The target is a DUF4188 domain-containing protein.

Target sequence: MPQRPKRQTVDLSGYPDLVVIYLGMRVNALTGVKTLLGFGPKISAAVDAHPDGLLLHENFLLSLHHFGMRQYWRDFDSLEARSRSEPHRIWWRDFLKDSRGTGFWHETYLRSGGIEAVYVDMQSPAGLARFAPLVEPRGAMFTARHRAGLGGTSPGDAESEGEVYSG

Starting minibinder sequence: SDEEAEQRAMIRRQKALIAELSDLTQQAADMAKDDPDLDDVMEQIYEVAVQALELMFYMKMKGVPAPAVYARFEKLLDRSVDVVLAKQ

A model of the two together, with the target as the first chain:
């Protein structure tokens, strides 16, 4: 049996309004170590409360001084409602007055702006695949451009699933 | 099991970092504000504290059950911050 890489994508048809946030906090001084340590339990409690619209929360170590997380939300309204609720609203208010030895950033990505994914020989689900079904990258889903919803003429529209996966 | 062995290794490393942070913190506490080596010691406190935080974050992500070790780091860190601020 040929040992070809198994290429997969996700079916996001169930998540038309998906919002992804990617955010991080960098330690800039010793007091920042204490600040970040204090946020951990609060973030964990907020995630464990299963807020409406939160599909998945992921933690990352970006570097020695830089801690990150990524969250997937059903829609922007659910993310916004959570951002304005306690305890997040209090955290943000206090942070804008004093970052306490840390830096902070976030980036928000909307499905309307295009989202696509590819997974090759992953032993376990990652990212979008942890909540959305894995599928074959066939037809209009064969190219990154079309998976992202950007349109244009695609040779993948004519390509059959059988040619890609018949092995 | 290999998983249990890995968890014990992480716990040992965290205890070692905590011990190092404790020693450095005491060293800084005993030094005069104008000691020419103080800034170096305080930088070492910062570097060790960041390493201990990173390892603790990783241990918690892996579900390592070490609440006593986590509590010891938190308590020591409070002292380390107080010592460093007092010397500035």
């Amino acid at each position: 049996m040929p040992q070809r890489p198994k290429r997969q994508t996700v079916d996001l048809s169930g998540y038309p309004d998906l919002v992804v946030i990617y955010l991080g906090m960098r330690v800039n001084a010793l007091t920042g170590v204490k600040t970040l340590l204090g946020f951990g339990p609060k973030i964990s409690a907020a995630v464990d409360a299963h807020p409406d619209g939160l599909l998945l929360h992921e933690n990352f170590l970006l570097s020695l001084h830089h801690f990150g997380m990524r969250q997937y939300w059903r829609d922007f309204d659910s993310l916004e409602a959570r951002s304005r609720s306690e305890p997040h609203r209090i955290w943000w208010r206090d942070f804008l007055k004093d970052s306490r030895g840390t830096g902070f950033w976030h980036e928000t990505y909307l499905r309307s702006g295009g989202i696509e994914a590819v997974y090759v020989d992953m032993q376990s689900p990652a990212g979008l695949a942890r909540f959305a079904p894995l599928v074959e990258p066939r037809g209009a889903m064969f190219t990154a451009r079309h998976r992202a919803g950007l349109g244009g003429t695609s040779p993948g529209d004519a390509e059959s699933e059988g040619e890609v996966y018949s092995g | 099991s290999d998983e249990e062995a890995e968890q014990r290794a992480m716990i040992r490393r965290q205890k070692a970092l905590i011990a190092e942070l404790s020693d450095l913190t005491q060293q800084a506490a005993d030094m005069a504000k104008d000691d020419p080596d103080l800034d170096d010691v305080m930088e070492q406190i910062y570097e060790v504290a960041v390493q201990a935080l990173e390892l603790m974050f990783y241990m918690k992500m892996k579900g390592v059950p070490a609440p006593a070790v986590y509590a010891r780091f938190e308590k020591l860190l409070d002292r380390s911050v107080d010592v460093v601020l007092a010397k500035q």

All structures here are predicted, and every statement about binding rests on a computed assessment of the interface rather than on a measurement.

The first candidate combines Y46->N and F57->M in binder helix 2. Y46 hydrogen-bonds to the backbone of target V27 and rests against V27 through L30 and H65, while F57 meets target N59, L61 and F67. The pair is predicted to be severely damaging. No reliable bound arrangement emerges, so the new contacts are unknown. Removing two aromatic rings probably costs much buried surface, but the effect cannot be assigned to either substitution alone.

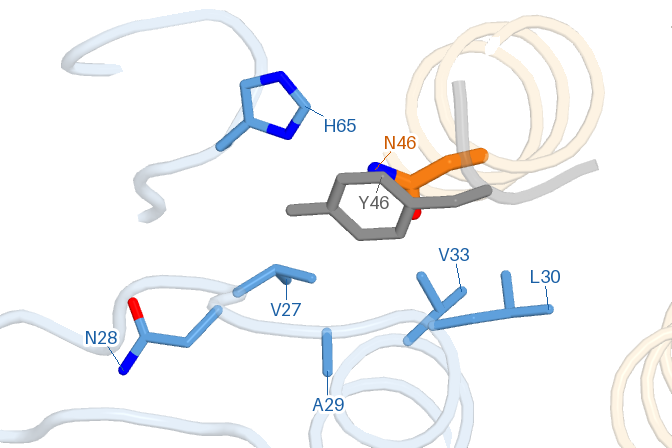
Y46->N is shown with the old side chain in gray, the new one in orange, and target V27, N28, A29, L30, V33 and H65 in blue. Dashes in these pictures mark polar contacts in a single prediction; the text counts only contacts that most of the models share.

Y58->K replaces a helix 2 tyrosine that lies against target L61. The substitution is predicted to be tolerated, and the starting design remains the current lead. Lysine also reaches L61, suggesting that its hydrocarbon stem can stand in for the ring.

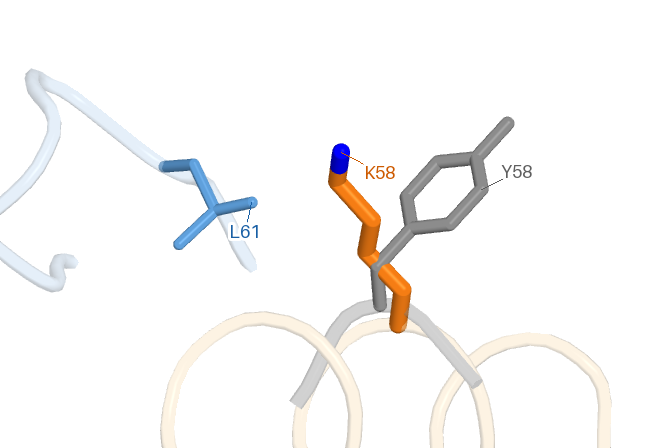
Y58->K is shown beside target L61.

F57->V puts a small, branched side chain in place of the ring that contacts target N59, L61 and F67. This candidate ranks level with the current lead and is not kept. Valine retains L61 and F67 but loses N59, and binder Y46 loses its hydrogen bond to target V27. A smaller nonpolar group appears sufficient at position 57.

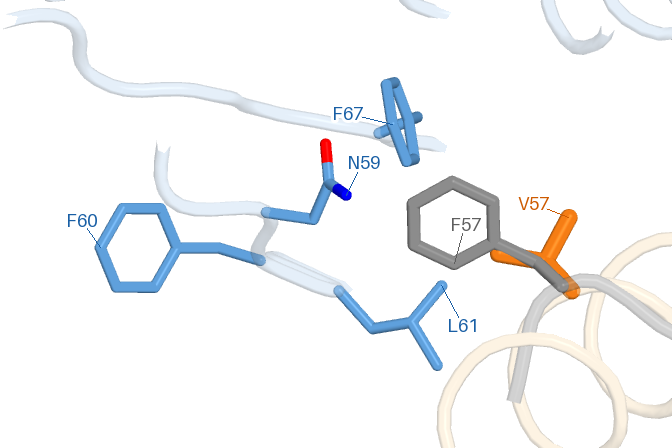
F57->V is shown with target N59, F60, L61 and F67.

Another candidate pairs Y46->I with L53->Y. Y46 lies along target V27 through L30, and L53, mid-helix 2, sits among target V33, L36, L37 and F67. The result is a far poorer predicted binder, with no dependable model of the complex. Isoleucine cannot supply tyrosine's side-chain hydrogen bond, and tyrosine may crowd the nonpolar site around position 53. Both heavily penalized pairs remove Y46, which suggests that it matters, although neither isolates it.

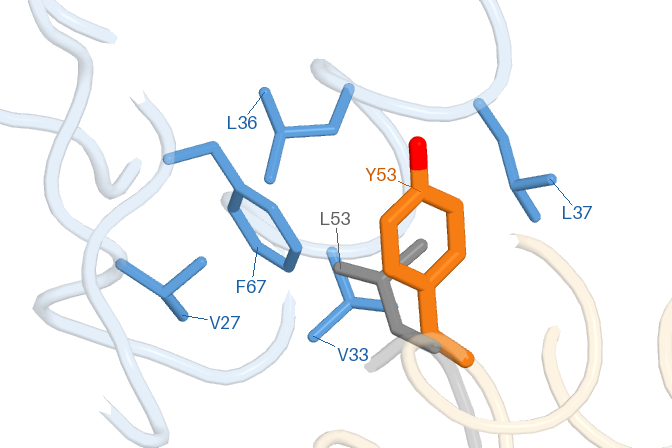
L53->Y is shown with target V27, V33, L36, L37 and F67.

In helix 3, L77->A shortens a side chain that leans on target V33 and K34. It is predicted to be advantageous, and this candidate becomes the current lead. Alanine only grazes target V33 and L37, while binder E54 gains target F67 and binder V50 loses target L64. The smaller residue may let the helices settle differently, but the contacts do not clearly explain the gain.

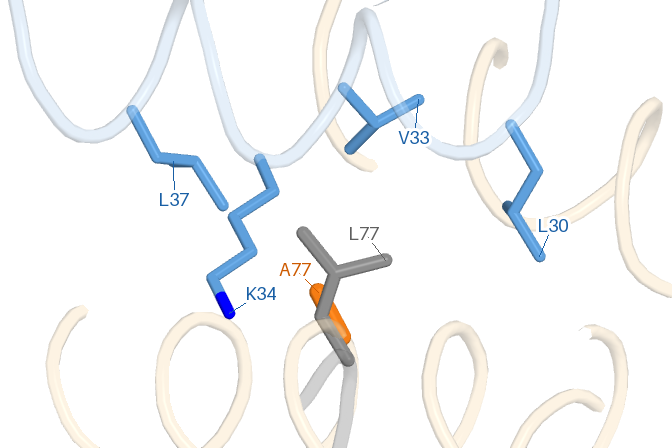
L77->A is shown with target L30, V33, K34 and L37.

On that background, M56->H changes a helix 2 residue touching target L37. The candidate outperforms the current lead in silico and replaces it. Histidine keeps the L37 contact. Nearby, binder V50 regains target L64, binder M61 meets target L61, and binder F57 trades target N59 and L61 for L36. The benefit may come from this redistribution of nonpolar contacts, since histidine itself finds no new partner.

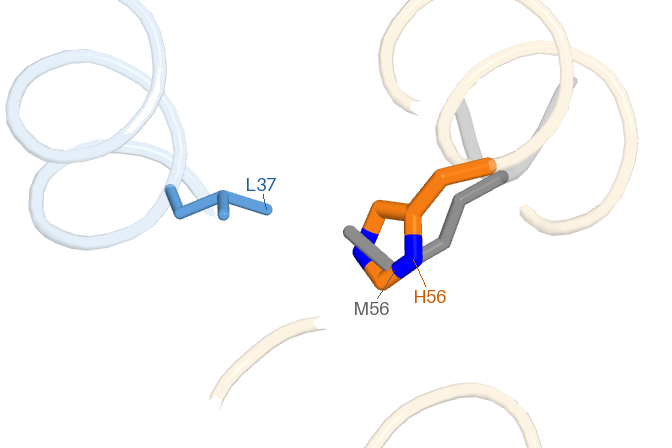
M56->H is shown beside target L37.

Y58->K is next tested with A77 and H56 in place, where the tyrosine still contacts target L61. The ranking is essentially unchanged, and the current lead stays. Lysine again preserves the contact, so an aromatic ring seems unnecessary here.

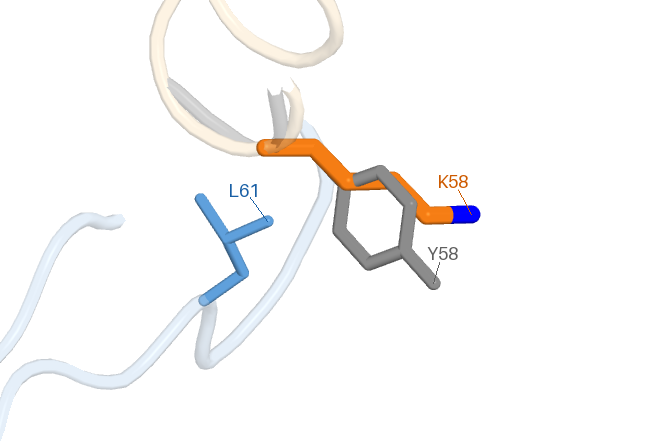
Y58->K is shown next to target L61.

F57->V is also revisited, with the phenylalanine now resting on target L36 and F67. It is predicted to be tolerated but is not carried forward. Valine touches target L61 and F67, and binder Y46 gains a hydrogen bond to target H65. This broad hydrophobic patch apparently accepts side chains of different sizes.

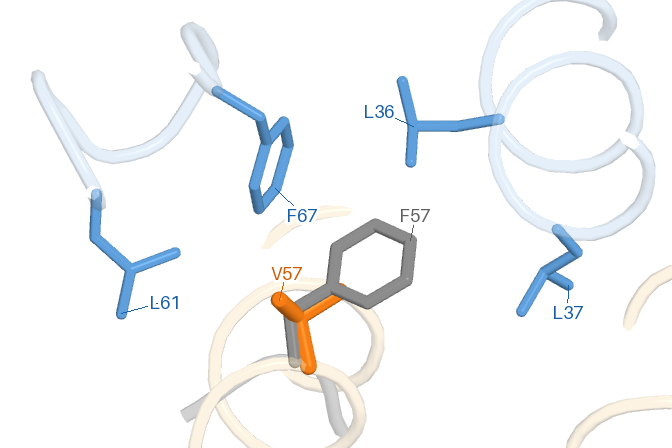
F57->V is shown with target L36, L37, L61 and F67.

A49->T enlarges a helix 2 residue that only brushes target L30 and V33. The candidate ranks lower than the current lead. Threonine engages both residues more fully, but binder I45 loses target L30 and binder L53 loses target L36. The branched, partly polar side chain probably acts as a wedge, holding its neighbors away from the target.

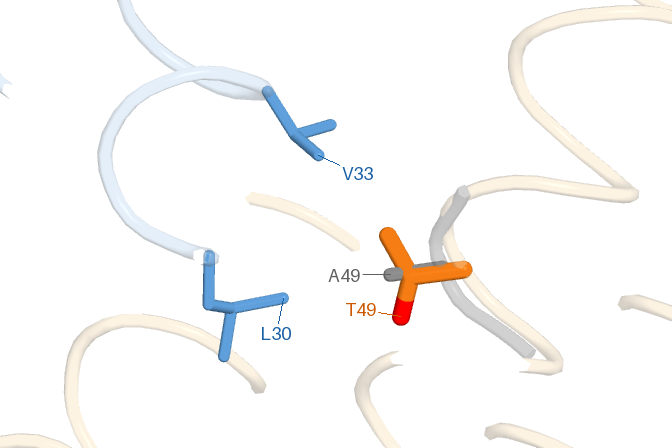
A49->T is shown with target L30 and V33.

E54->H and Y58->K are then made together in helix 2, where E54 contacts target L64 and Y58 contacts target L61. The combination is a better predicted binder and becomes the current lead. H54 touches target L61 and L64 and hydrogen-bonds to the backbone of S63. K58 keeps L61, and binder Y46 picks up target N28. Because Y58->K alone is neutral on the same background, the gain probably comes from histidine, whose ring can both cover leucines and bond to the loop backbone. A joint effect remains possible.

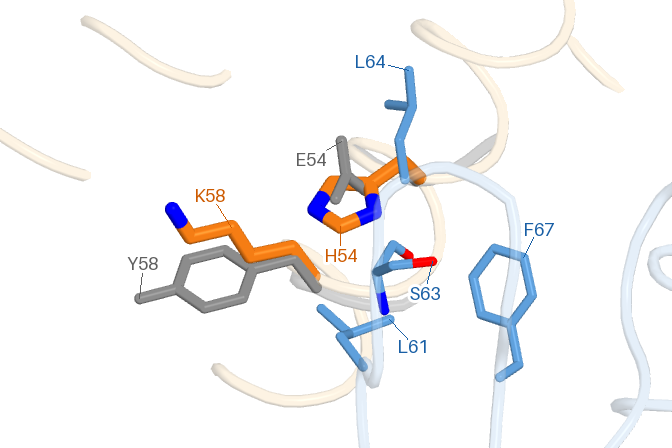
E54->H and Y58->K are shown with target L61, S63, L64 and F67.

I45->E introduces a carboxylate where a helix 2 isoleucine meets target L30. The candidate underperforms the current lead by a wide margin in silico. Glutamate scarcely reaches L30, binder Y46 loses target N28, and the hydrogen bonds from binder Y46 and H54 to the target backbone both disappear. A charge beside the leucine likely removes a hydrophobic support that helps seat the helix.

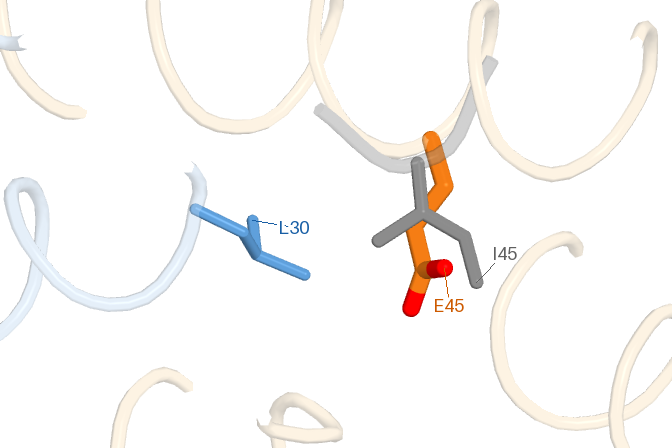
I45->E is shown beside target L30.

I45->R places the opposite charge at the same contact with target L30. It is predicted to be damaging, though less so than glutamate. Arginine also makes only marginal contact with L30, and binder L85 loses target T31, while binder D78 forms a salt bridge with target K34 that may offset some of the cost. With both charges ranking lower, the position appears to prefer a nonpolar side chain.

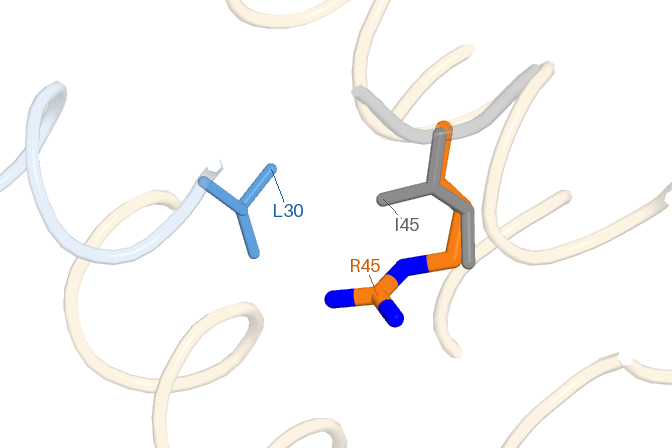
I45->R is shown beside target L30.

Near the end of helix 3, L85->D alters a residue lying against target T31. The candidate ranks about equal to the current lead and is not adopted. Aspartate keeps only a faint contact with T31, and binder Y46 loses its hydrogen bond to target V27. The leucine contact seems to add little, and losing that hydrogen bond does not necessarily lower the ranking.

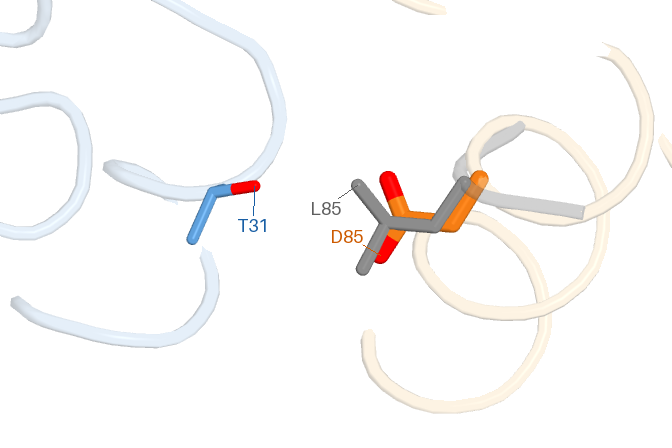
L85->D is shown beside target T31.

L53->M puts a flexible, unbranched side chain where leucine contacts target V33, L36 and L37. Predicted binding is comparable, so the current lead is retained. Methionine keeps V33 and L36 and exchanges L37 for V27. Target L37 gains binder F57 and loses binder E74, and binder H54 loses its hydrogen bond to target S63. Similar size and hydrophobicity probably let methionine fill much the same space.

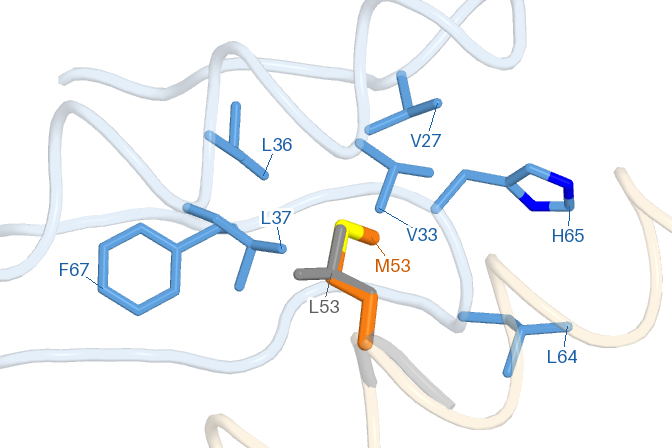
L53->M is shown with target V27, V33, L36, L37, L64, H65 and F67.

L85->G removes the side chain that touches target T31. The substitution is predicted to be neutral and is not kept. Glycine has no consistent contact with the target, which, together with the aspartate result, suggests that position 85 is peripheral.

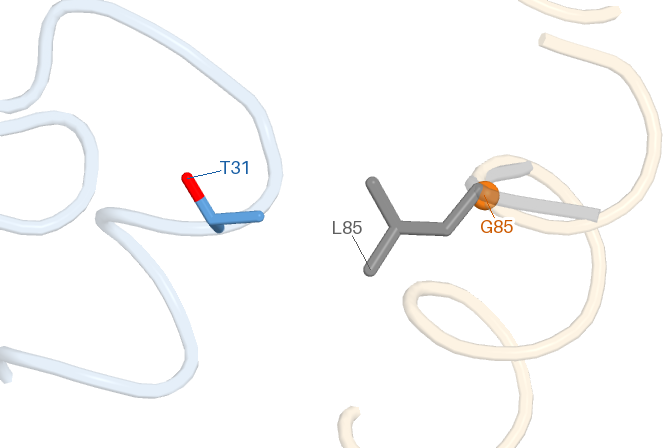
L85->G is shown beside target T31.

The best design overall carries E54->H, M56->H, Y58->K and L77->A. It ranks far higher than the starting design, and its interface is predicted with confidence.

Final sequence: SDEEAEQRAMIRRQKALIAELSDLTQQAADMAKDDPDLDDVMEQIYEVAVQALHLHFKMKMKGVPAPAVYARFEKLADRSVDVVLAKQ

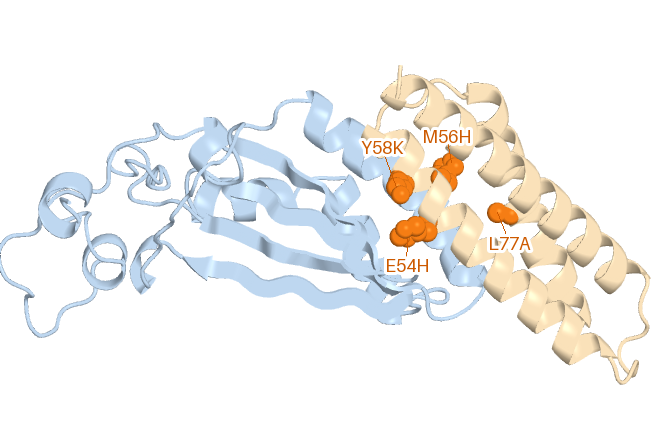
The final complex is shown with the target in pale blue, the binder in pale orange, and the side chains that differ from the start as orange spheres.

The predictions favor a binder that lays a largely nonpolar helix across target L30, V33, L36 and L37 and the neighboring L61 and L64. In binder helix 2, they support a hydrophobic residue at 45, a small one at 49, and leucine or methionine at 53. Y46, which lies along target V27 through L30, is worth retaining, although it is never changed alone. Histidine is favored at 56, against target L37, and, with K58 present, at 54, where it reaches the backbone of target S63. Binder V50 and M61 add contacts but are untested, as are F73, E74, D78, V81 and V84 in helix 3, where alanine is preferred to leucine at 77.

There is latitude at binder positions 57 (phenylalanine or valine), 58 (tyrosine or lysine) and 85 (leucine, aspartate or glycine). The predictions disfavor either charge at 45, threonine at 49, and the paired replacement of Y46 with a substitution at 53 or 57.